# Shaping a minibinder against a DUF306 protein

The target is a DUF306 domain-containing protein from Micrococcales, and the sequence shown may be one domain of it.

Target sequence: MVTRGRPDPRPGVRAPWQDRRMDEVVGGTWRFTEVAGVPVGEGPERAHPALTFSGDGQVYGTGGVNRLRGTWSFDRGTGTLSFGPVAATKMAGTPEHTARERAVLDLLTHPVRAARDGDALVLTDGEGRVSRLLPAPAEDSV

The site consists of target strand residues Tyr60, Arg67 to Arg69 and Ala87 to Lys90, with adjoining loop residues such as Met91.

Starting binder, 85 residues: SMEELPYRPVLEVRMGDSRVLLEEARDPRTGELFYRVTVIDAEGFRREAYMSKRIFIRDPEYLLEPILGDDEEVLEKLLEFVRSR

In silico complex, binder last:
Amino acid sequence: MVTRGRPDPRPGVRAPWQDRRMDEVVGGTWRFTEVAGVPVGEGPERAHPALTFSGDGQVYGTGGVNRLRGTWSFDRGTGTLSFGPVAATKMAGTPEHTARERAVLDLLTHPVRAARDGDALVLTDGEGRVSRLLPAPAEDSV
Amino acid sequence: SMEELPYRPVLEVRMGDSRVLLEEARDPRTGELFYRVTVIDAEGFRREAYMSKRIFIRDPEYLLEPILGDDEEVLEKLLEFVRSR
Repeated sequence: MVTRGRPDPRPGVRAPWQDRRMDEVVGGTWRFTEVAGVPVGEGPERAHPALTFSGDGQVYGTGGVNRLRGTWSFDRGTGTLSFGPVAATKMAGTPEHTARERAVLDLLTHPVRAARDGDALVLTDGEGRVSRLLPAPAEDSV
Repeated sequence: SMEELPYRPVLEVRMGDSRVLLEEARDPRTGELFYRVTVIDAEGFRREAYMSKRIFIRDPEYLLEPILGDDEEVLEKLLEFVRSR
């Protein structure tokens, strides 16, 4: 059931404290626990893949080696999360970290189904592979 | 993918003992401009970042800081060029 929130503000006319709405399914900052069926084990925090889906349609974070940035949109009717082209750095990582980051980048190349399972965000690709994410503090809050 | 676009060099800038190369590509499907920034250190090792013109103008620092550090002069030169395009 769609909640009865306040209506969207009209363009060009704003209250002083108008906030962008976060999407309740996808929006926020997330830390992967599983990428395309492969669990993310323990390791250095900076090598842990994580993504922020901001309310202005930007997605950014890391695949574990490189910073990445792109756009996202979510169709609530179909549960489909789609991505624009992903911009990124290209630096070297360990073979393990590079392989995991490639899986994250591959995940972002095609639409996925996105849904919540408790606190987790669950992404299912077109081949049925599942990625799981849990809420995390924003990596770059400055 | 953005990484596979037909980039061509359009600007080179010094950053200390490193070279910073700016390359430009147009996506033939959409007409959108994309940029690749490469830092080549004195030993020839490369670090890269790539992004659309829109991201470059709006907020380039998130992707460029890992390869340019805090060199604001180099960043400004790149931005002046990209804005002029």

All structures and shifts in binding here come from computation, not measurement. Each trial alters the working design, meaning the best so far, and is compared with it.

## The binder's helices and strand 4

Problem: The starting design has no reliable placement on the target, so its contacts are unknown. Is weaker binding expected with Ile55Val, in helix 1?

Solution: Yes, weaker binding is predicted, and Ile55 stays. Valine is one carbon smaller, but the variant is also unplaced, so no contacts explain the result.

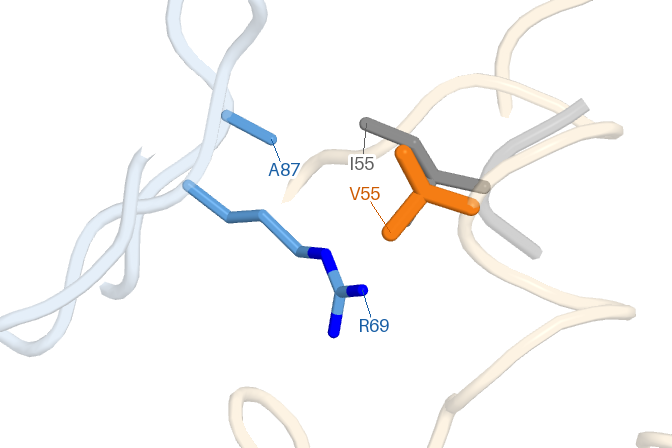
Ile55Val, with the old side chain gray, the new one orange and target Arg69 and Ala87 blue. The close-ups each come from a single predicted structure, whose polar contacts are dashed; some don't hold up in repeat predictions, and the text doesn't count them.

Problem: What is the predicted binding consequence of Tyr62Val, in helix 2, where contacts are likewise unknown?

Solution: Predicted binding is reduced, so Tyr62 stays. Placement remains uncertain, though losing a large aromatic surface may matter.

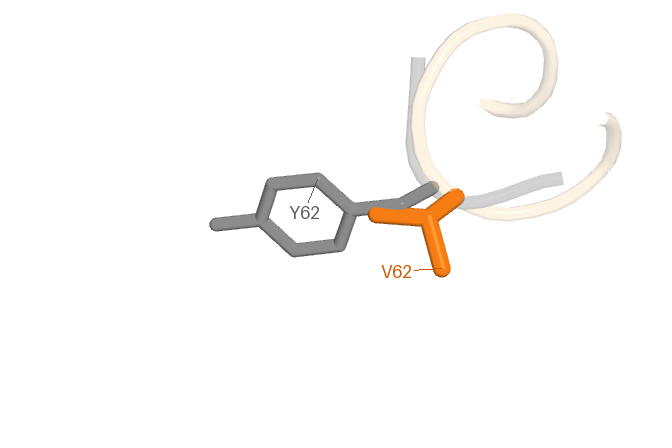
Tyr62Val, with the old binder laid onto the new pose.

Problem: Is modelled binding lost with Arg47Asp in strand 4 plus Arg58Ser in helix 1, neither arginine having known partners?

Solution: No, predicted binding improves greatly, and this becomes the working design. The binder now settles with Asp47 against target Met91, while Ser58 makes no lasting contact. Shedding positive charge plausibly suits a site bearing Arg67, Arg69 and Lys90, but neither change can be credited alone.

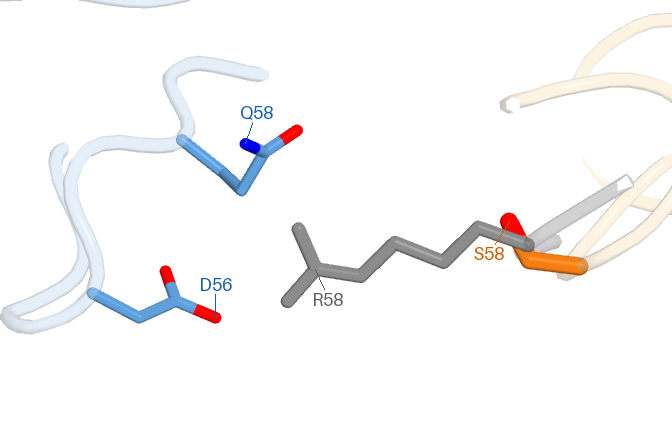
Arg58Ser, with target Asp56 and Gln58.

## Along the edge of strand 4

Problem: Binder Asp47 touches target Met91, while Tyr50 lies against target Ala87 and Ala88, sharing a backbone hydrogen bond with the latter. Is Asp47Lys with Tyr50Phe expected to bind less well?

Solution: Yes, far weaker binding is predicted, with no dependable pose. Lysine restores positive charge and phenylalanine lacks the hydroxyl; either could be responsible.

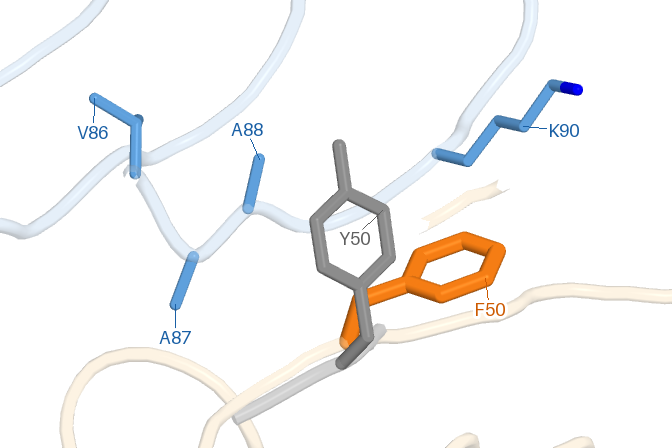
Tyr50Phe, with target Val86, Ala87, Ala88 and Lys90.

Problem: Binder Glu48 hydrogen-bonds to target Lys90, backbone to backbone. What does Glu48Val do to computed binding?

Solution: Predicted binding drops sharply, and placement becomes uncertain. Valine has the same backbone groups, so the side chain seems to matter, perhaps through its negative charge near Lys90.

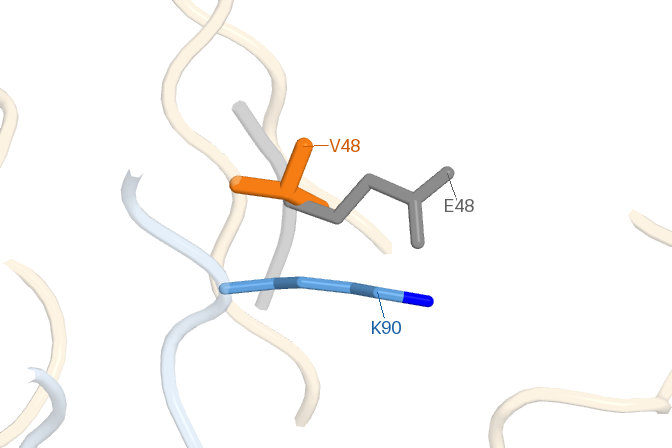
Glu48Val, with target Lys90.

Problem: Besides the Glu48 link to target Lys90, the binder has a loop residue, Asp59, that rests on target Arg69 and forms a salt bridge with it. Is predicted binding lost with Glu48Leu plus Asp59Asn?

Solution: Yes, modelled binding declines. Leu48 keeps the backbone bond and leans on Lys90, while Asn59 holds Arg69 only through a backbone hydrogen bond. Losing two negative charges and the salt bridge probably outweighs the new packing.

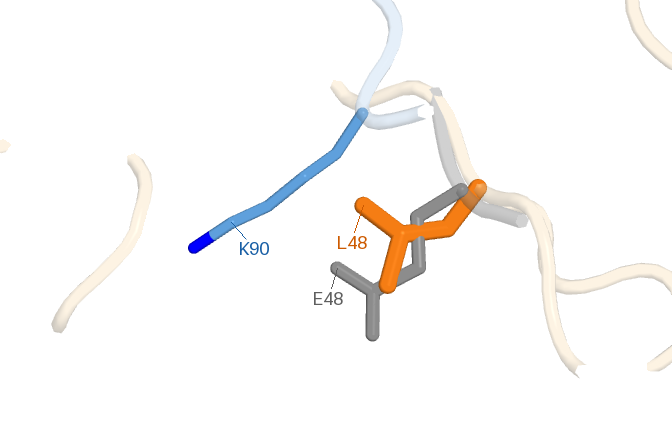
Glu48Leu, with target Lys90.

Problem: Is poorer binding predicted for Asp47Arg with Glu48Thr, replacing partners of target Met91 and Lys90?

Solution: Yes, much poorer binding is expected, and no clear pose emerges. The strand loses two acids and gains an arginine, which this basic site may repel.

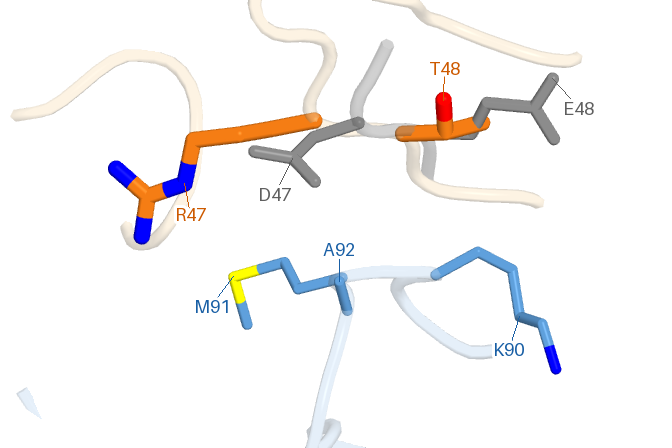
Glu48Thr and Asp47Arg, with target Lys90, Met91 and Ala92.

## Helix 2 and the preceding loop

Problem: Binder Tyr62 nestles against target Tyr60 and Arg67, with hydrogen bonds to the Gly61 backbone and, from its own backbone, to Arg67. What follows from Tyr62Leu?

Solution: Computed binding is greatly reduced, and the placement is unreliable. Leucine, like valine earlier, lacks the ring and hydroxyl that appear to suit this spot.

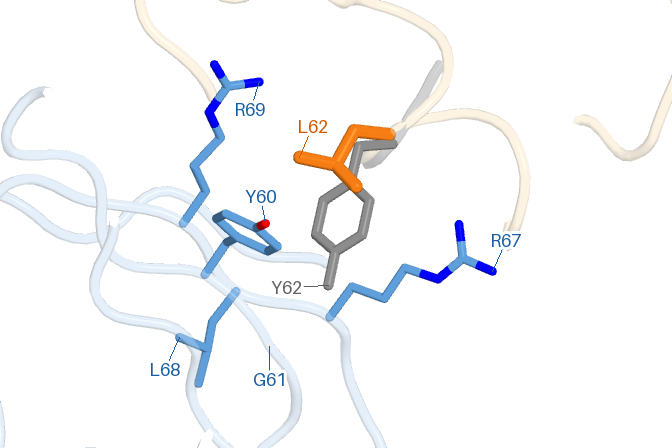
Tyr62Leu laid onto the earlier pose, with target Tyr60, Gly61 and Arg67 to Arg69.

Problem: Binder Glu65 forms a salt bridge with target Arg67, and Pro66 touches target Arg67, Thr89 and Met91. Is modelled binding lost with Glu65Asp plus Pro66Asn?

Solution: Yes, predicted binding falls steeply, leaving no settled pose. The shorter acid may not reach Arg67, and polar asparagine may pack less well than proline's ring.

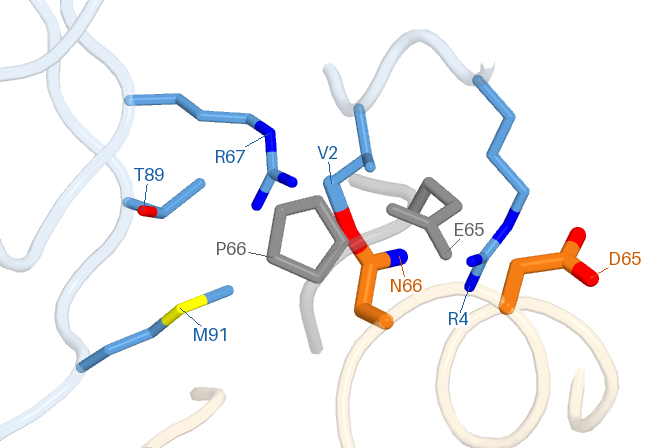
Pro66Asn and Glu65Asp, with target residues including Arg67, Thr89 and Met91.

Problem: Binder Leu63 sits against target Arg67, Leu68, Ala87 and Ala88. Would Leu63Glu be expected to bind less well?

Solution: Yes, far weaker binding is predicted, without a trustworthy pose. Even beside an arginine, burying a carboxylate among nonpolar groups is probably costly.

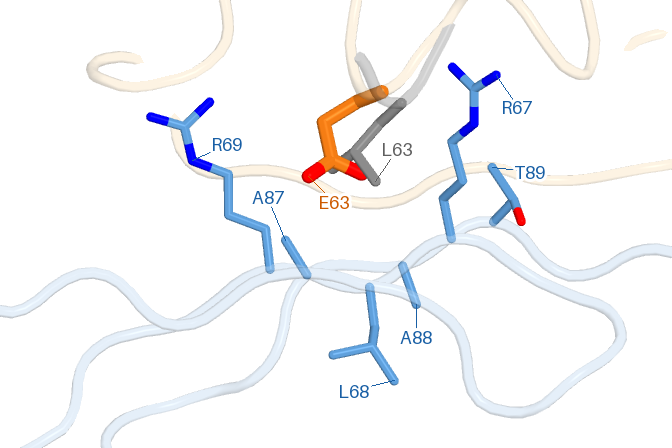
Leu63Glu laid onto the earlier pose, with target Arg67 to Arg69 and Ala87 to Thr89.

Problem: Binder Arg46, in strand 4, has no regular target partner, whereas Asp59 pairs with target Arg69. How does Arg46Asp with Asp59Trp affect computed binding?

Solution: Predicted binding is reduced. Asp46 also lacks a partner, while Trp59 lies on target Tyr60 and Arg69, bonding to the latter through its backbone. Binder Tyr62 gains contact with Arg69, and Pro66 loses target Thr89. The added packing apparently fails to replace the salt bridge, though Arg46Asp may contribute.

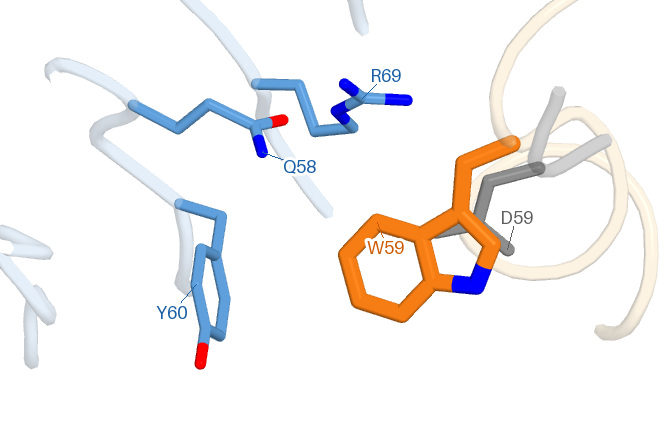
Asp59Trp, with target Gln58, Tyr60 and Arg69.

## The binder's sheet and helix 2

Problem: Binder Thr38, in strand 3, makes no sustained contact with the target. Is modelled binding lost with Thr38Val?

Solution: No, a large gain is predicted, and Val38 joins Asp47 and Ser58 in the working design. It has no steady target partner either, but binder Leu63 now also reaches target Arg69 and Thr89. Swapping a hydroxyl for a methyl may firm up the binder's fold and so help indirectly.

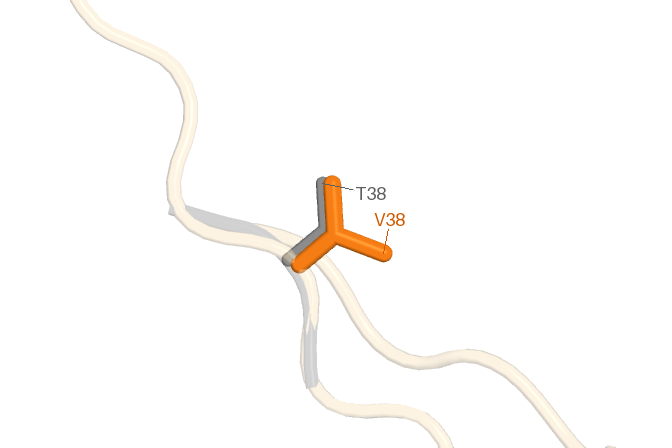
Thr38Val, with no target residue near enough to draw.

Problem: Binder Tyr50 covers target Ala87 and Ala88 and bonds to the Ala88 backbone. Is weaker binding expected with Tyr50His?

Solution: Yes, far weaker binding is predicted, and the pose is unresolved. A smaller, more polar ring probably covers the alanines poorly.

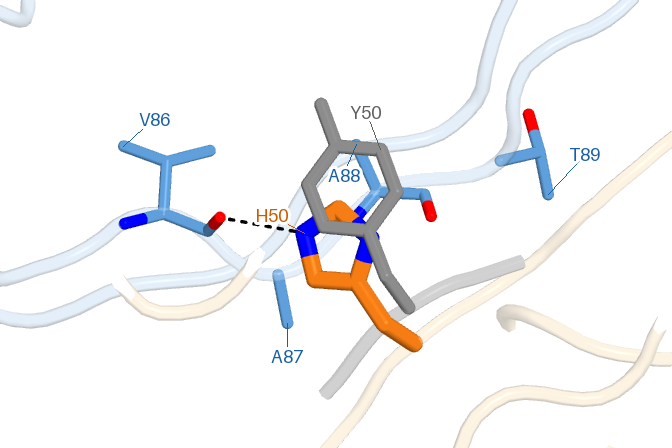
Tyr50His, with target Val86 to Thr89.

Problem: Binder Leu63 now spans target Arg67 to Arg69 and Ala87 to Thr89, and Glu65 pairs with Arg67. What is the consequence of Leu63Lys with Glu65Arg?

Solution: Modelled binding is much reduced, with no convincing placement. Burying a lysine and facing Arg67 with another arginine could both hurt.

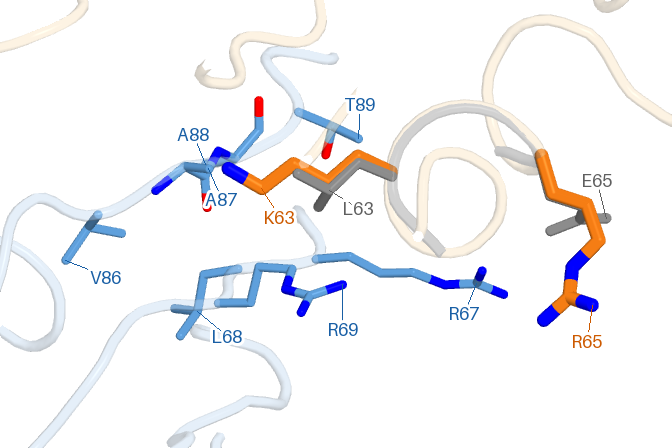
Leu63Lys and Glu65Arg laid onto the earlier pose, with target Arg67 to Arg69 and Val86 to Thr89.

Problem: Binder Glu48 now rests against target Lys90 as well as bonding to its backbone, and Glu65 still pairs with target Arg67. Is computed binding lost with Glu48Thr plus Glu65Asp?

Solution: Yes, predicted binding declines greatly. Thr48 keeps the backbone bond but loses the packing, and Asp65 loses the salt bridge. Side-chain reach may matter at both positions, though their effects are not separated.

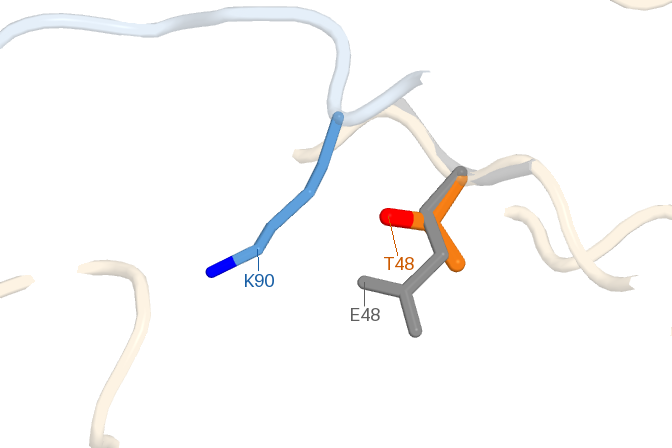
Glu48Thr, with target Lys90.

Problem: Is Leu63Phe expected to bind less well, given that the leucine lies across target Arg67 to Arg69 and Ala87 to Thr89?

Solution: Yes, much weaker binding is predicted, with no assured pose. Phenylalanine is nonpolar but bulkier, so alongside the charged replacements it suggests that shape matters as well as hydrophobicity.

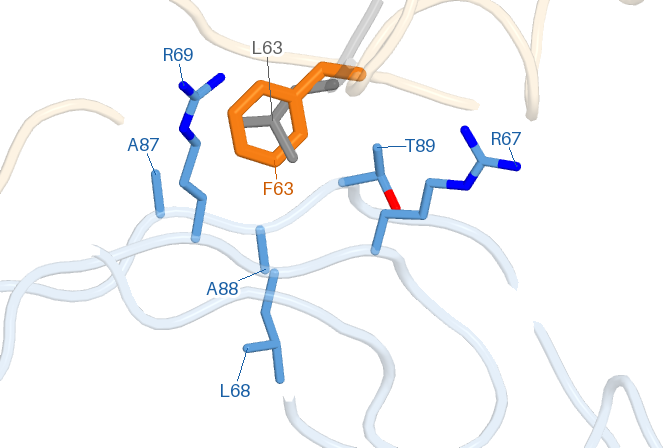
Leu63Phe, with target Arg67 to Arg69 and Ala87 to Thr89.

## The whole interface

The best design of the series carries Thr38Val, Arg47Asp and Arg58Ser. Its interface is confidently modelled, and its predicted binding is far better than the start's.

Final sequence: SMEELPYRPVLEVRMGDSRVLLEEARDPRTGELFYRVVVIDAEGFRDEAYMSKRIFISDPEYLLEPILGDDEEVLEKLLEFVRSR

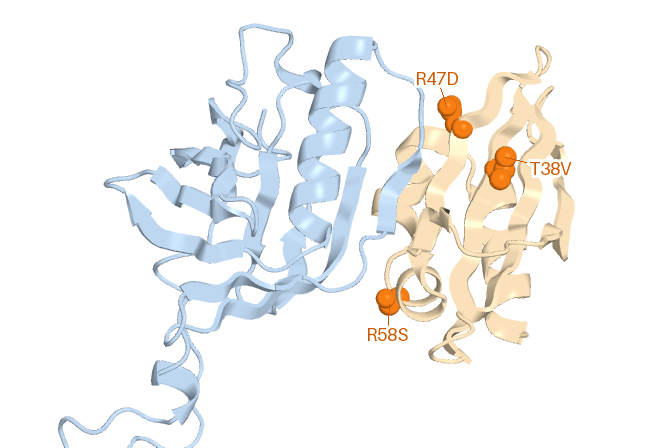
The final complex, with the target pale blue, the binder pale orange and side chains that differ from the start as orange spheres.

The predictions favor a binder strand that pairs with the target backbone, with Glu48 at target Lys90 and the broad ring of Tyr50 over Ala87 and Ala88. In helix 2 they favor tyrosine at 62 and a medium-sized nonpolar leucine at 63. Away from the interface, they prefer valine to threonine at 38.

Evidence from paired changes also supports Asp59 facing target Arg69, the longer acid Glu65 facing Arg67, compact Pro66, and Asp47 with Ser58. Binder Ile55 packs against target Arg69, while Met2, Glu3, Ala49 and Ile67 add contacts that no trial tests.

The predictions disfavor adding positive charge toward this basic site, shortening or neutralizing the salt-bridging acids, replacing either interface tyrosine, and putting a charge or an aromatic ring at position 63.